Side-chain replacements in a nanobody modelled against a DUF892 family protein

An acidic helical surface with hydrophobic patches poses a chemical problem: a binder must cover the nonpolar groups without burying the neighbouring carboxylates unpartnered. The target here, a DUF892 family protein from Flammeovirgaceae, presented such a site to a nanobody. All structures and outcomes below were computed, and no affinity was measured.

Target sequence: MKPINNLADLFIELLKNRYDSEQQQIEAFPELMEEASSTALKNAIQTSINRSKIHFKKIVTIFNSLKVDPVDDVCEGCLVMINDAWKLIRKAGNKEIKDAALITAIQHIHHYDIAGYGSLSAYAIILGYDEIAHELHEMLDEEKNLDEILKEVALNSVNKKANKEIVL

Starting nanobody: EVQLVESGGGLVQPGGSLRLSCTASGMISRIRGMGWYRQAPGNQRELAATIGSLGGTKYADSVKGRFTISRDKNTVYLQMNSLKPEDTAVYYCHLLGYIRGVGYVDYWGQGTQVTVSS

A model of the two together, with the target as the first chain:
Amino acid sequence: MKPINNLADLFIELLKNRYDSEQQQIEAFPELMEEASSTALKNAIQTSINRSKIHFKKIVTIFNSLKVDPVDDVCEGCLVMINDAWKLIRKAGNKEIKDAALITAIQHIHHYDIAGYGSLSAYAIILGYDEIAHELHEMLDEEKNLDEILKEVALNSVNKKANKEIVL
Amino acid sequence: EVQLVESGGGLVQPGGSLRLSCTASGMISRIRGMGWYRQAPGNQRELAATIGSLGGTKYADSVKGRFTISRDKNTVYLQMNSLKPEDTAVYYCHLLGYIRGVGYVDYWGQGTQVTVSS
């Protein structure tokens, strides 16, 4: 286990965490998307997958510019949240509950991403990595937007499920 | 059910070489990574080498430059060169798999003994 002795070490450690977390999302979210019933939810998960692929490429570019090998650690936080997503949707008694469970589980993962990119962006500014900080801040904003997309799908899914009623 | 079958262990003189192999069988949607861990008597199991789904490798500091991990489909190999007595251990194959409907799951082989006689 490598020691973390300064902010630059912490930045690298957390960036490795983002590297592996994005890989896990790219691997797992396609199969989670197949479990969704709502087309709007499938589309939102596809947007998440597409953005994870872009974020992963940007992280690789950042590691290349820093001359650091990103291959090291499994992001165990993301791994457990993906496993919890499967556990939760297996318990769902119908397709509408399964969609709601998927939204909640995926939102938790994107809030984990928001916290990660927020910290990295702030550290990059202090470290004088101005271009890297800008890239990380854009990734943060994209994660916040994904959360908003999922929130809108949750609202529309509830209304669509009611079909002839207004659910407040 | 996923099963890991290891081979290639044995007795070797210091400075010698061995090649371990491990083949995974069973239903796995995707292999996230495979690797080798080792456990000497009285010690905790420790990482020797891993290889990820994109081909990235990680080595323990004690084996860097001497051990090489590689993978061909469901089989992972560990080429061990310039073996030392401190490399004596049971070597366990590890697989981090992704299984549709379950998520990520760790699998372990039964272990193969590597003995480097001084």
């Amino acid at each position: 286990m490598k020691p973390i002795n300064n902010l630059a070490d912490l930045f690298i450690e957390l960036l490795k965490n983002r590297y592996d977390s994005e890989q896990q999302q790219i691997e797992a979210f396609p199969e989670l998307m197949e479990e969704a019933s709502s087309t709007a939810l499938k589309n939102a998960i596809q947007t998440s997958i597409n953005r994870s692929k872009i974020h992963f490429k940007k992280i690789v570019t950042i590691f290349n510019s820093l001359k650091v090998d990103p291959v090291d650690d499994v992001c165990e936080g993301c791994l457990v949240m993906i496993n919890d997503a499967w556990k939760l949707i297996r318990k769902a008694g119908n397709k509408e509950i399964k969609d709601a469970a998927l939204i909640t589980a995926i939102q938790h993962i994107h809030h984990y991403d928001i916290a990660g990119y927020g910290s990295l962006s702030a550290y990059a500014i202090i470290l004088g990595y101005d271009e890297i900080a800008h890239e990380l801040h854009e990734m943060l904003d994209e994660e916040k937007n994904l959360d908003e997309i999922l929130k809108e799908v949750a609202l529309n899914s509830v209304n669509k499920k009611a079909n002839k009623e207004i659910v407040l | 059910e996923v099963q890991l079958v290891e081979s290639g262990g044995g007795l070797v003189q210091p400075g010698g070489s061995l090649r371990l192999s491990c083949t995974a069988s069973g239903m796995i949607s995707r292999i996230r990574g495979m690797g080798w861990y080792r456990q000497a008597p009285g010690n905790q199991r420790e990482l020797a080498a891993t290889i990820g789904s994109l081909g990235g490798t990680k080595y323990a500091d004690s084996v860097k430059g001497r051990f090489t991990i590689s993978r061909d489909k469901n089989t992972v190999y560990l080429q061990m060169n310039s073996l030392k007595p401190e490399d004596t251990a049971v070597y366990y194959c590890h697989l981090l798999g992704y299984i549709r409907g379950v998520g990520y799951v760790d699998y372990w082989g039964q272990g193969t003994q590597v003995t480097v006689s001084s």

Numbering runs sequentially along each chain, not by an antibody scheme. The target's acids included D20, E27, E31, E34 and E35 on helices and D72 and D73 on a loop, while F56, V74, L79, I82 and W86 supplied nonpolar surface. Each round made replacements in the template, the best nanobody so far, and was compared with it.

Round 1. With S53D+T57I+Y104H, predicted binding was weaker. In CDR2, S53 had hydrogen-bonded to target E27, whereas aspartate found no steady partner; position 57 remained peripheral. In CDR3, Y104 had packed against target Q24, L79 and I82 and hydrogen-bonded to E27, the Q24 backbone and, through its own backbone, N83. Histidine lost Q24 and E27. Both positions that had bonded to E27 thus let go, although their effects could not be separated.

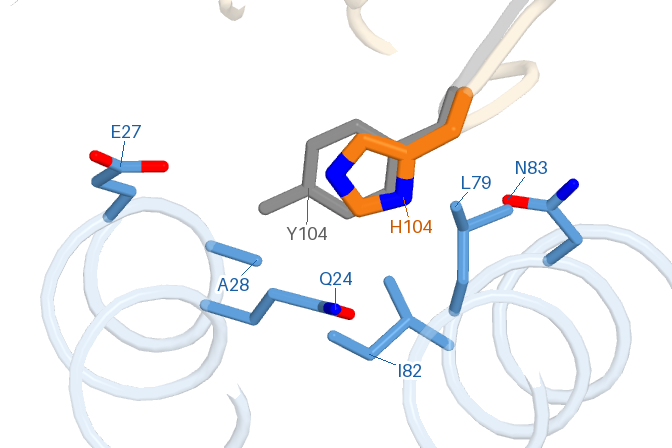
Y104H near target Q24, E27, L79, I82 and N83, with the old side chain gray, the new one orange and target residues blue. These views use one predicted model apiece and draw its polar contacts as dashes; some don't hold up in repeat predictions, and the text doesn't count them.

Round 2. Y104K scored far below the template. No reliable binding arrangement emerged. Although lysine complements the site's charge, it probably could not substitute for a ring that covered target L79 and I82 while presenting a hydroxyl to polar partners.

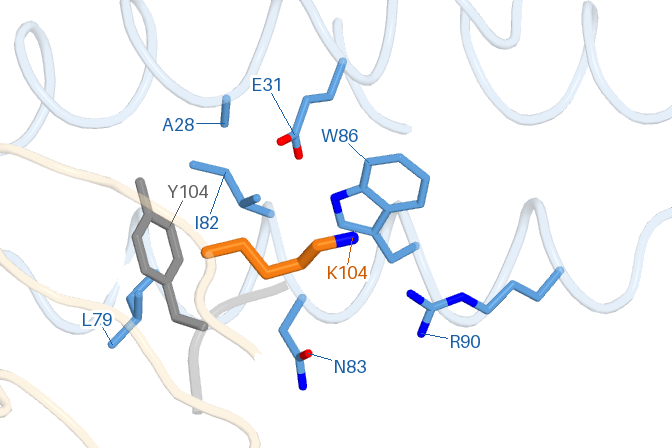
Y104K with target L79, I82, N83 and W86.

Round 3. Y104E was predicted to impair binding severely. The complex could not be modelled with confidence. Glutamate removed the ring and would bring a negative charge near target E27, but since lysine had fared similarly, losing tyrosine was the simpler explanation.

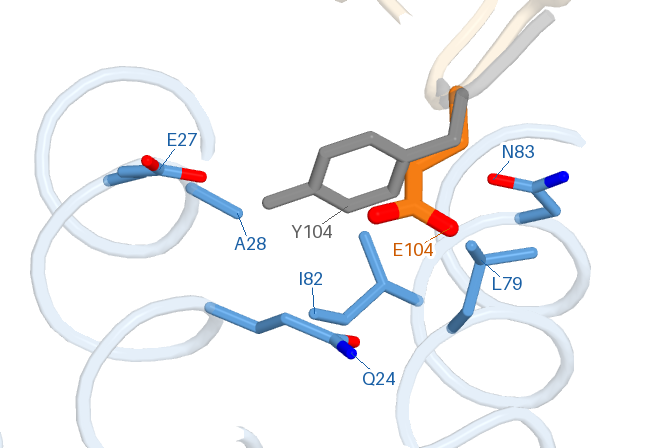
Y104E, laid onto the template's pose, with target Q24, E27, L79 and I82.

Round 4. Computed binding went down sharply with R32E+Y98R+G103Q. R32 in CDR1 had formed salt bridges with target D20 and E27, Y98 in CDR3 had packed against A28, E31 and W86, and G103 had only grazed the target. Charge reversal beside these acids was a plausible cause, but the variant's placement was too uncertain to test this.

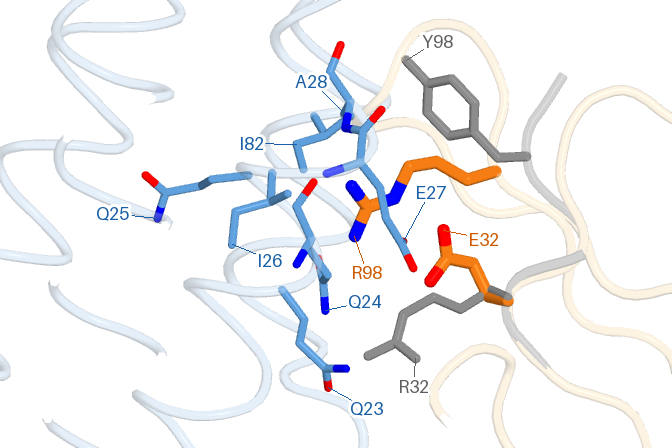
Y98R and R32E, laid onto the template's pose, with target Q23, Q24, E27, A28 and I82.

Round 5. L54Y left predicted binding about the same. This CDR2 leucine had packed against target Q23 and F56; tyrosine retained only Q23. Elsewhere, binder Y98 gained a hydrogen bond to E31 but stopped packing against W86, and binder K58 lost its salt bridge to D72. The template was kept.

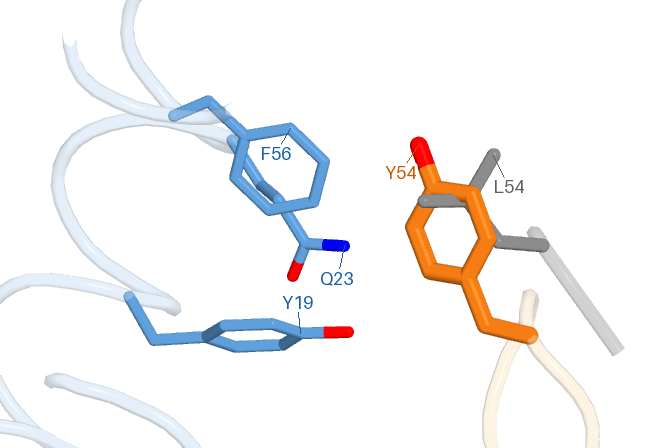
L54Y beside target Y19, Q23 and F56.

Round 6. Y98W scored level with the template and was not retained. Tryptophan kept the packing against target A28, E31 and W86, reached I82, and hydrogen-bonded to E31 instead of W86. The larger ring's wider coverage brought no evident benefit.

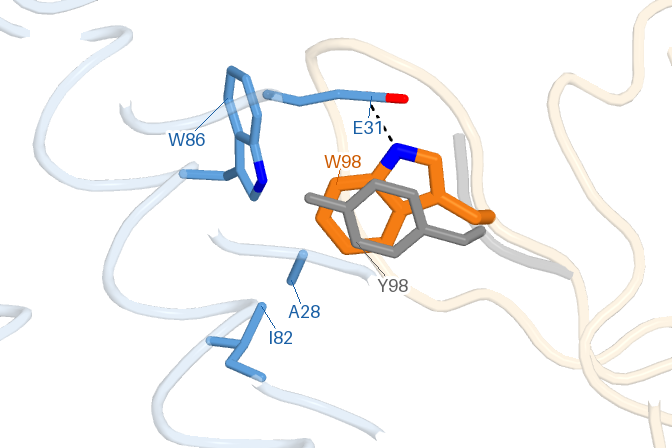
Y98W among target A28, E31, I82 and W86.

Round 7. With G56R, computed binding was essentially unchanged. The CDR2 glycine had merely brushed target V71, whereas arginine formed a salt bridge with D69 and packed against P70 and D72. The cost of desolvating and ordering arginine may have offset these loop contacts, and glycine stayed.

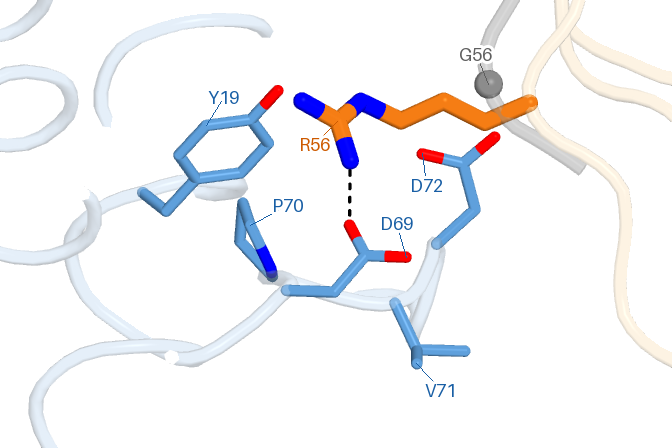
G56R beside target D69, P70, V71 and D72.

Round 8. R32H+G33S+V102I scored far above the template and replaced it. H32 exchanged arginine's salt bridges for hydrogen bonds to the same target acids, D20 and E27, and packed against Q23 and E27. S33 made no steady contact, and I102 in CDR3 remained marginal. Binder S53 gained a hydrogen bond to Q23 and Y98 one to the A28 backbone, while L54 left Q23. A compact ring that both bonds and packs may have suited this spot, but histidine was not tested alone.

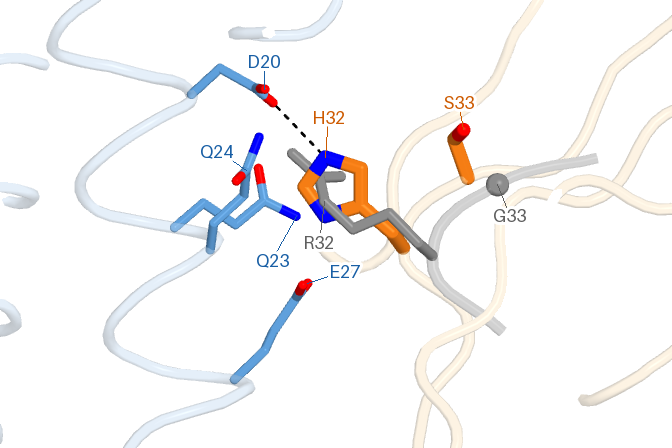
R32H and G33S near target D20, Q23, Q24 and E27.

Round 9. Predicted binding was much weaker with H32N+G56W+G101I, and no dependable model of the complex resulted. The variant removed the histidine beside target D20 and E27 and put bulky side chains on both glycines. G101 in CDR3 had hydrogen-bonded through its backbone to target R90, perhaps in a conformation unsuited to isoleucine. No single replacement could be blamed.

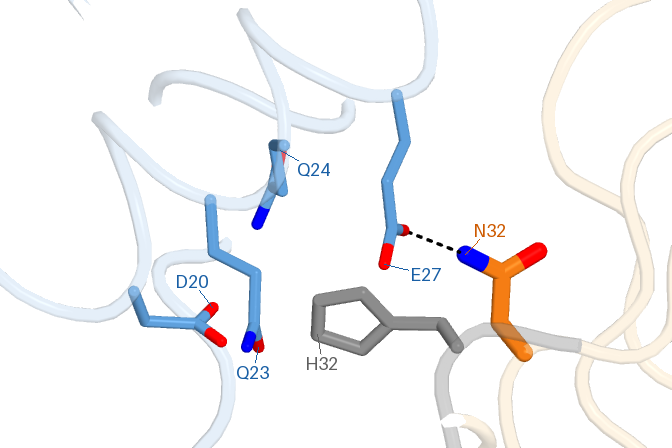
H32N with target D20, Q23, Q24 and E27.

Round 10. Y98L was predicted to improve binding and was carried forward. Tyrosine had packed against target A28, E31 and W86 and hydrogen-bonded to W86 and the A28 backbone. Leucine packed only against E27 and A28. The lost contacts did not explain the gain, though a branched aliphatic side chain may have fitted this helix more closely.

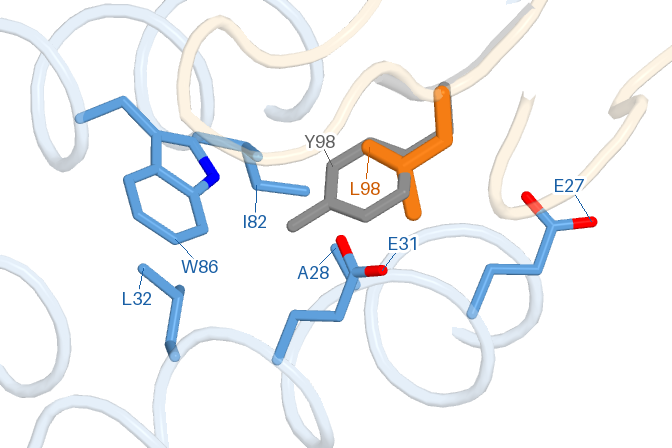
Y98L near target E27, A28, E31 and W86.

Round 11. Computed binding went down with L54F+I102F+Y104I. F54 added target Q23 to its F56 contact, and F102 packed against R90. I104 kept Q24, L79 and the backbone bond to N83, but lost I82 and tyrosine's side-chain hydrogen bonds. Binder L96 also left L79, and L98 left E27. The losses around position 104 offered a likely, though not isolated, cause.

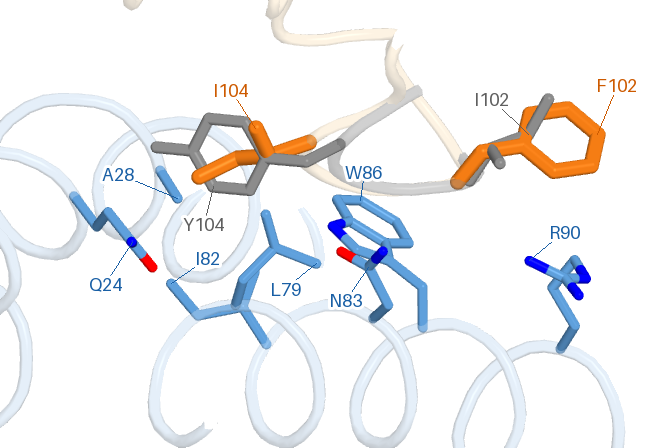
Y104I and I102F with target Q24, L79, I82, N83, W86 and R90.

Round 12. L54Q made little difference to predicted binding, and leucine stayed. Glutamine packed against target F56 just as leucine had. Together with L54Y, this suggested a position tolerant of both size and polarity.

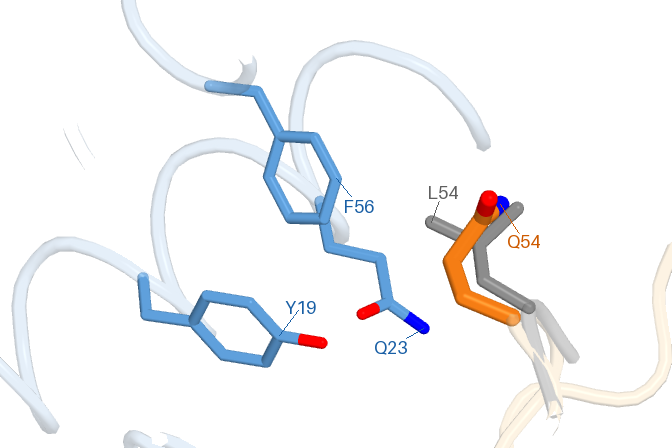
L54Q beside target Y19, Q23 and F56.

Round 13. I102V scored about the same as the template, which kept isoleucine. Both side chains only skimmed target N83, W86 and R90. This reversal suggested that the gain in round 8 had come from R32H, G33S or the pair.

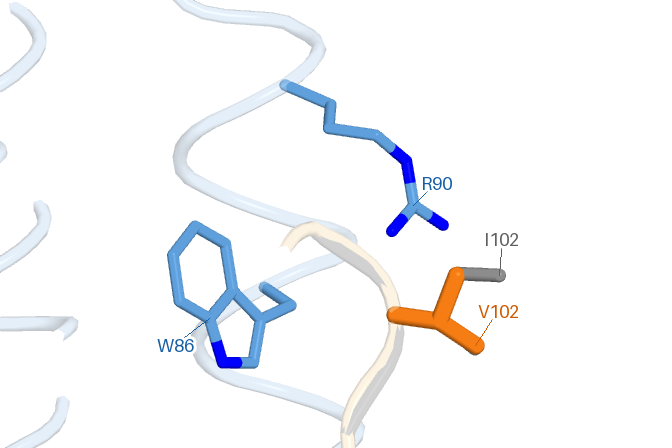
I102V near target W86 and R90.

Round 14. Predicted binding was stronger with S53P, which entered the template. Serine had hydrogen-bonded to target Q23 and E27; proline gave up those bonds and packed against Q23. Its ring may have stiffened CDR2 in a suitable shape while adding nonpolar contact without charge.

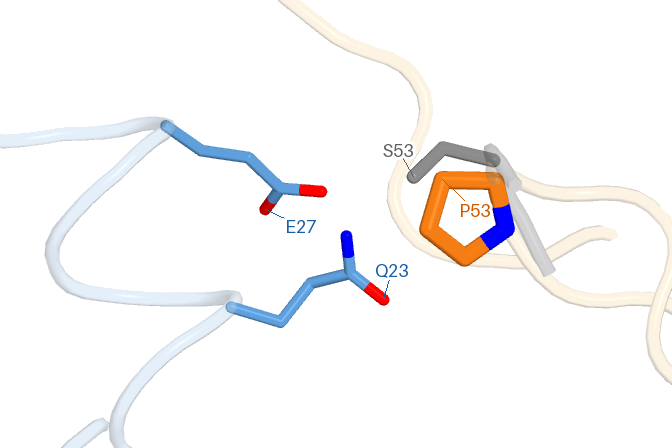
S53P beside target Q23 and E27.

Round 15. L98F was predicted to impair binding. Phenylalanine packed against target A28, E31 and W86, much as tyrosine had, and lost leucine's contact with E27. Around E31, binder S29 lost a hydrogen bond and binder R100 traded packing for a salt bridge. None of the aromatic residues tried here had packed against E27, which may explain the preference for leucine.

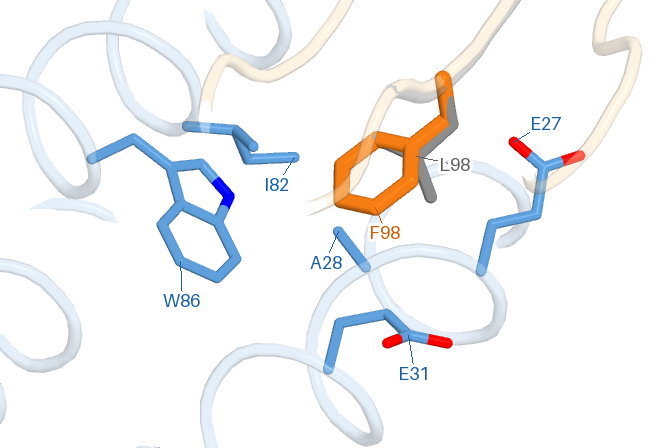
L98F among target E27, A28, E31, I82 and W86.

Round 16. Y104R scored far below the template. Arginine abandoned tyrosine's contacts for a salt bridge with target E76, and the nanobody shifted. Binder H32 lost its Q23 packing and E27 hydrogen bond, and S29 lost its bond to E31. New packing by binder P53, L54 and K58 evidently did not compensate.

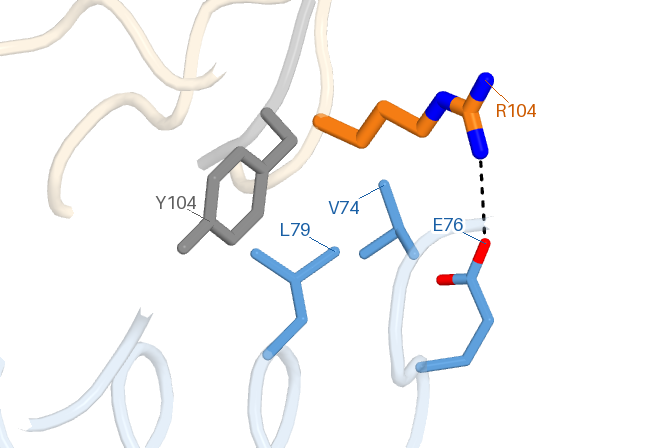
Y104R, with the template laid onto the new pose, near target V74, E76 and L79.

Round 17. Computed binding went down steeply with Y104N, which yielded no trustworthy placement. Asparagine can form hydrogen bonds, but was presumably too small to span target L79, I82, Q24 and E27 as tyrosine had.

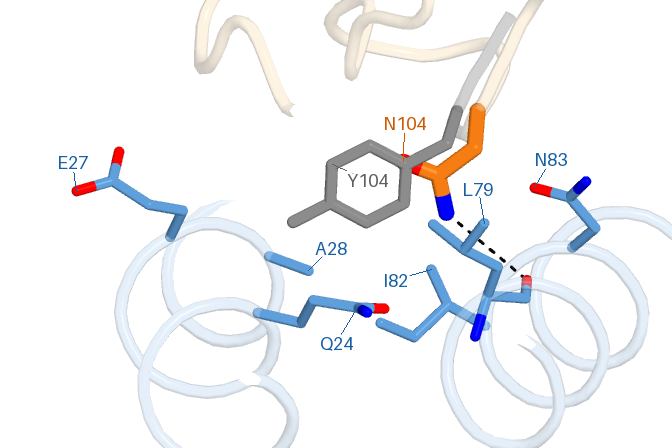
Y104N with target Q24, E27, L79, I82 and N83.

The best design, from round 14, carried R32H+G33S+S53P+Y98L+V102I. Its interface was confidently modelled, and its predicted binding was far stronger than that of the starting nanobody.

Final nanobody: EVQLVESGGGLVQPGGSLRLSCTASGMISRIHSMGWYRQAPGNQRELAATIGPLGGTKYADSVKGRFTISRDKNTVYLQMNSLKPEDTAVYYCHLLGLIRGIGYVDYWGQGTQVTVSS

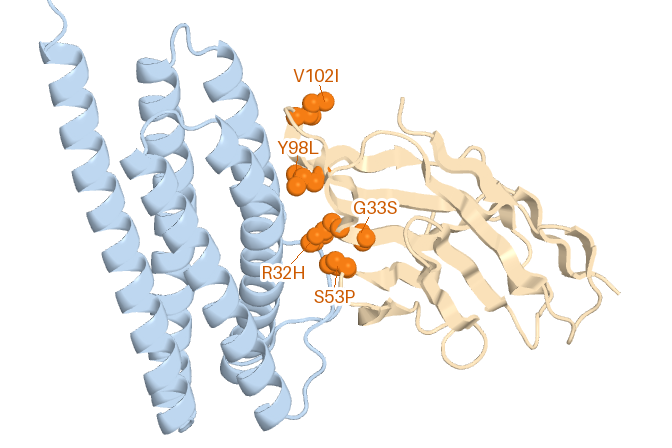
The final complex, with the target pale blue, the nanobody pale orange and side chains differing from the start as orange spheres.

For this target, the predictions favored tyrosine at binder position 104, with its ring against target L79 and I82 and its hydroxyl serving the Q24 and E27 region; every variant lacking it scored lower. They also favored histidine at 32 facing D20 and E27 (introduced together with S33), proline at 53 against Q23, and leucine rather than an aromatic ring at 98 against E27 and A28. Further support came from binder L96 on V74 and L79, the G101 backbone on R90, and salt bridges from K58 to D72 and D73 and from R100 to E34 and E35, although none was tested alone. Positions 54, 56 and 102 tolerated the single replacements tried. The predictions argued against charged or small residues at 104 and, less certainly, against acids at 32 or 53 and bulk at 101. Despite the site's acidity, adding positive charge never improved computed binding, and fit appeared to matter more than additional contacts.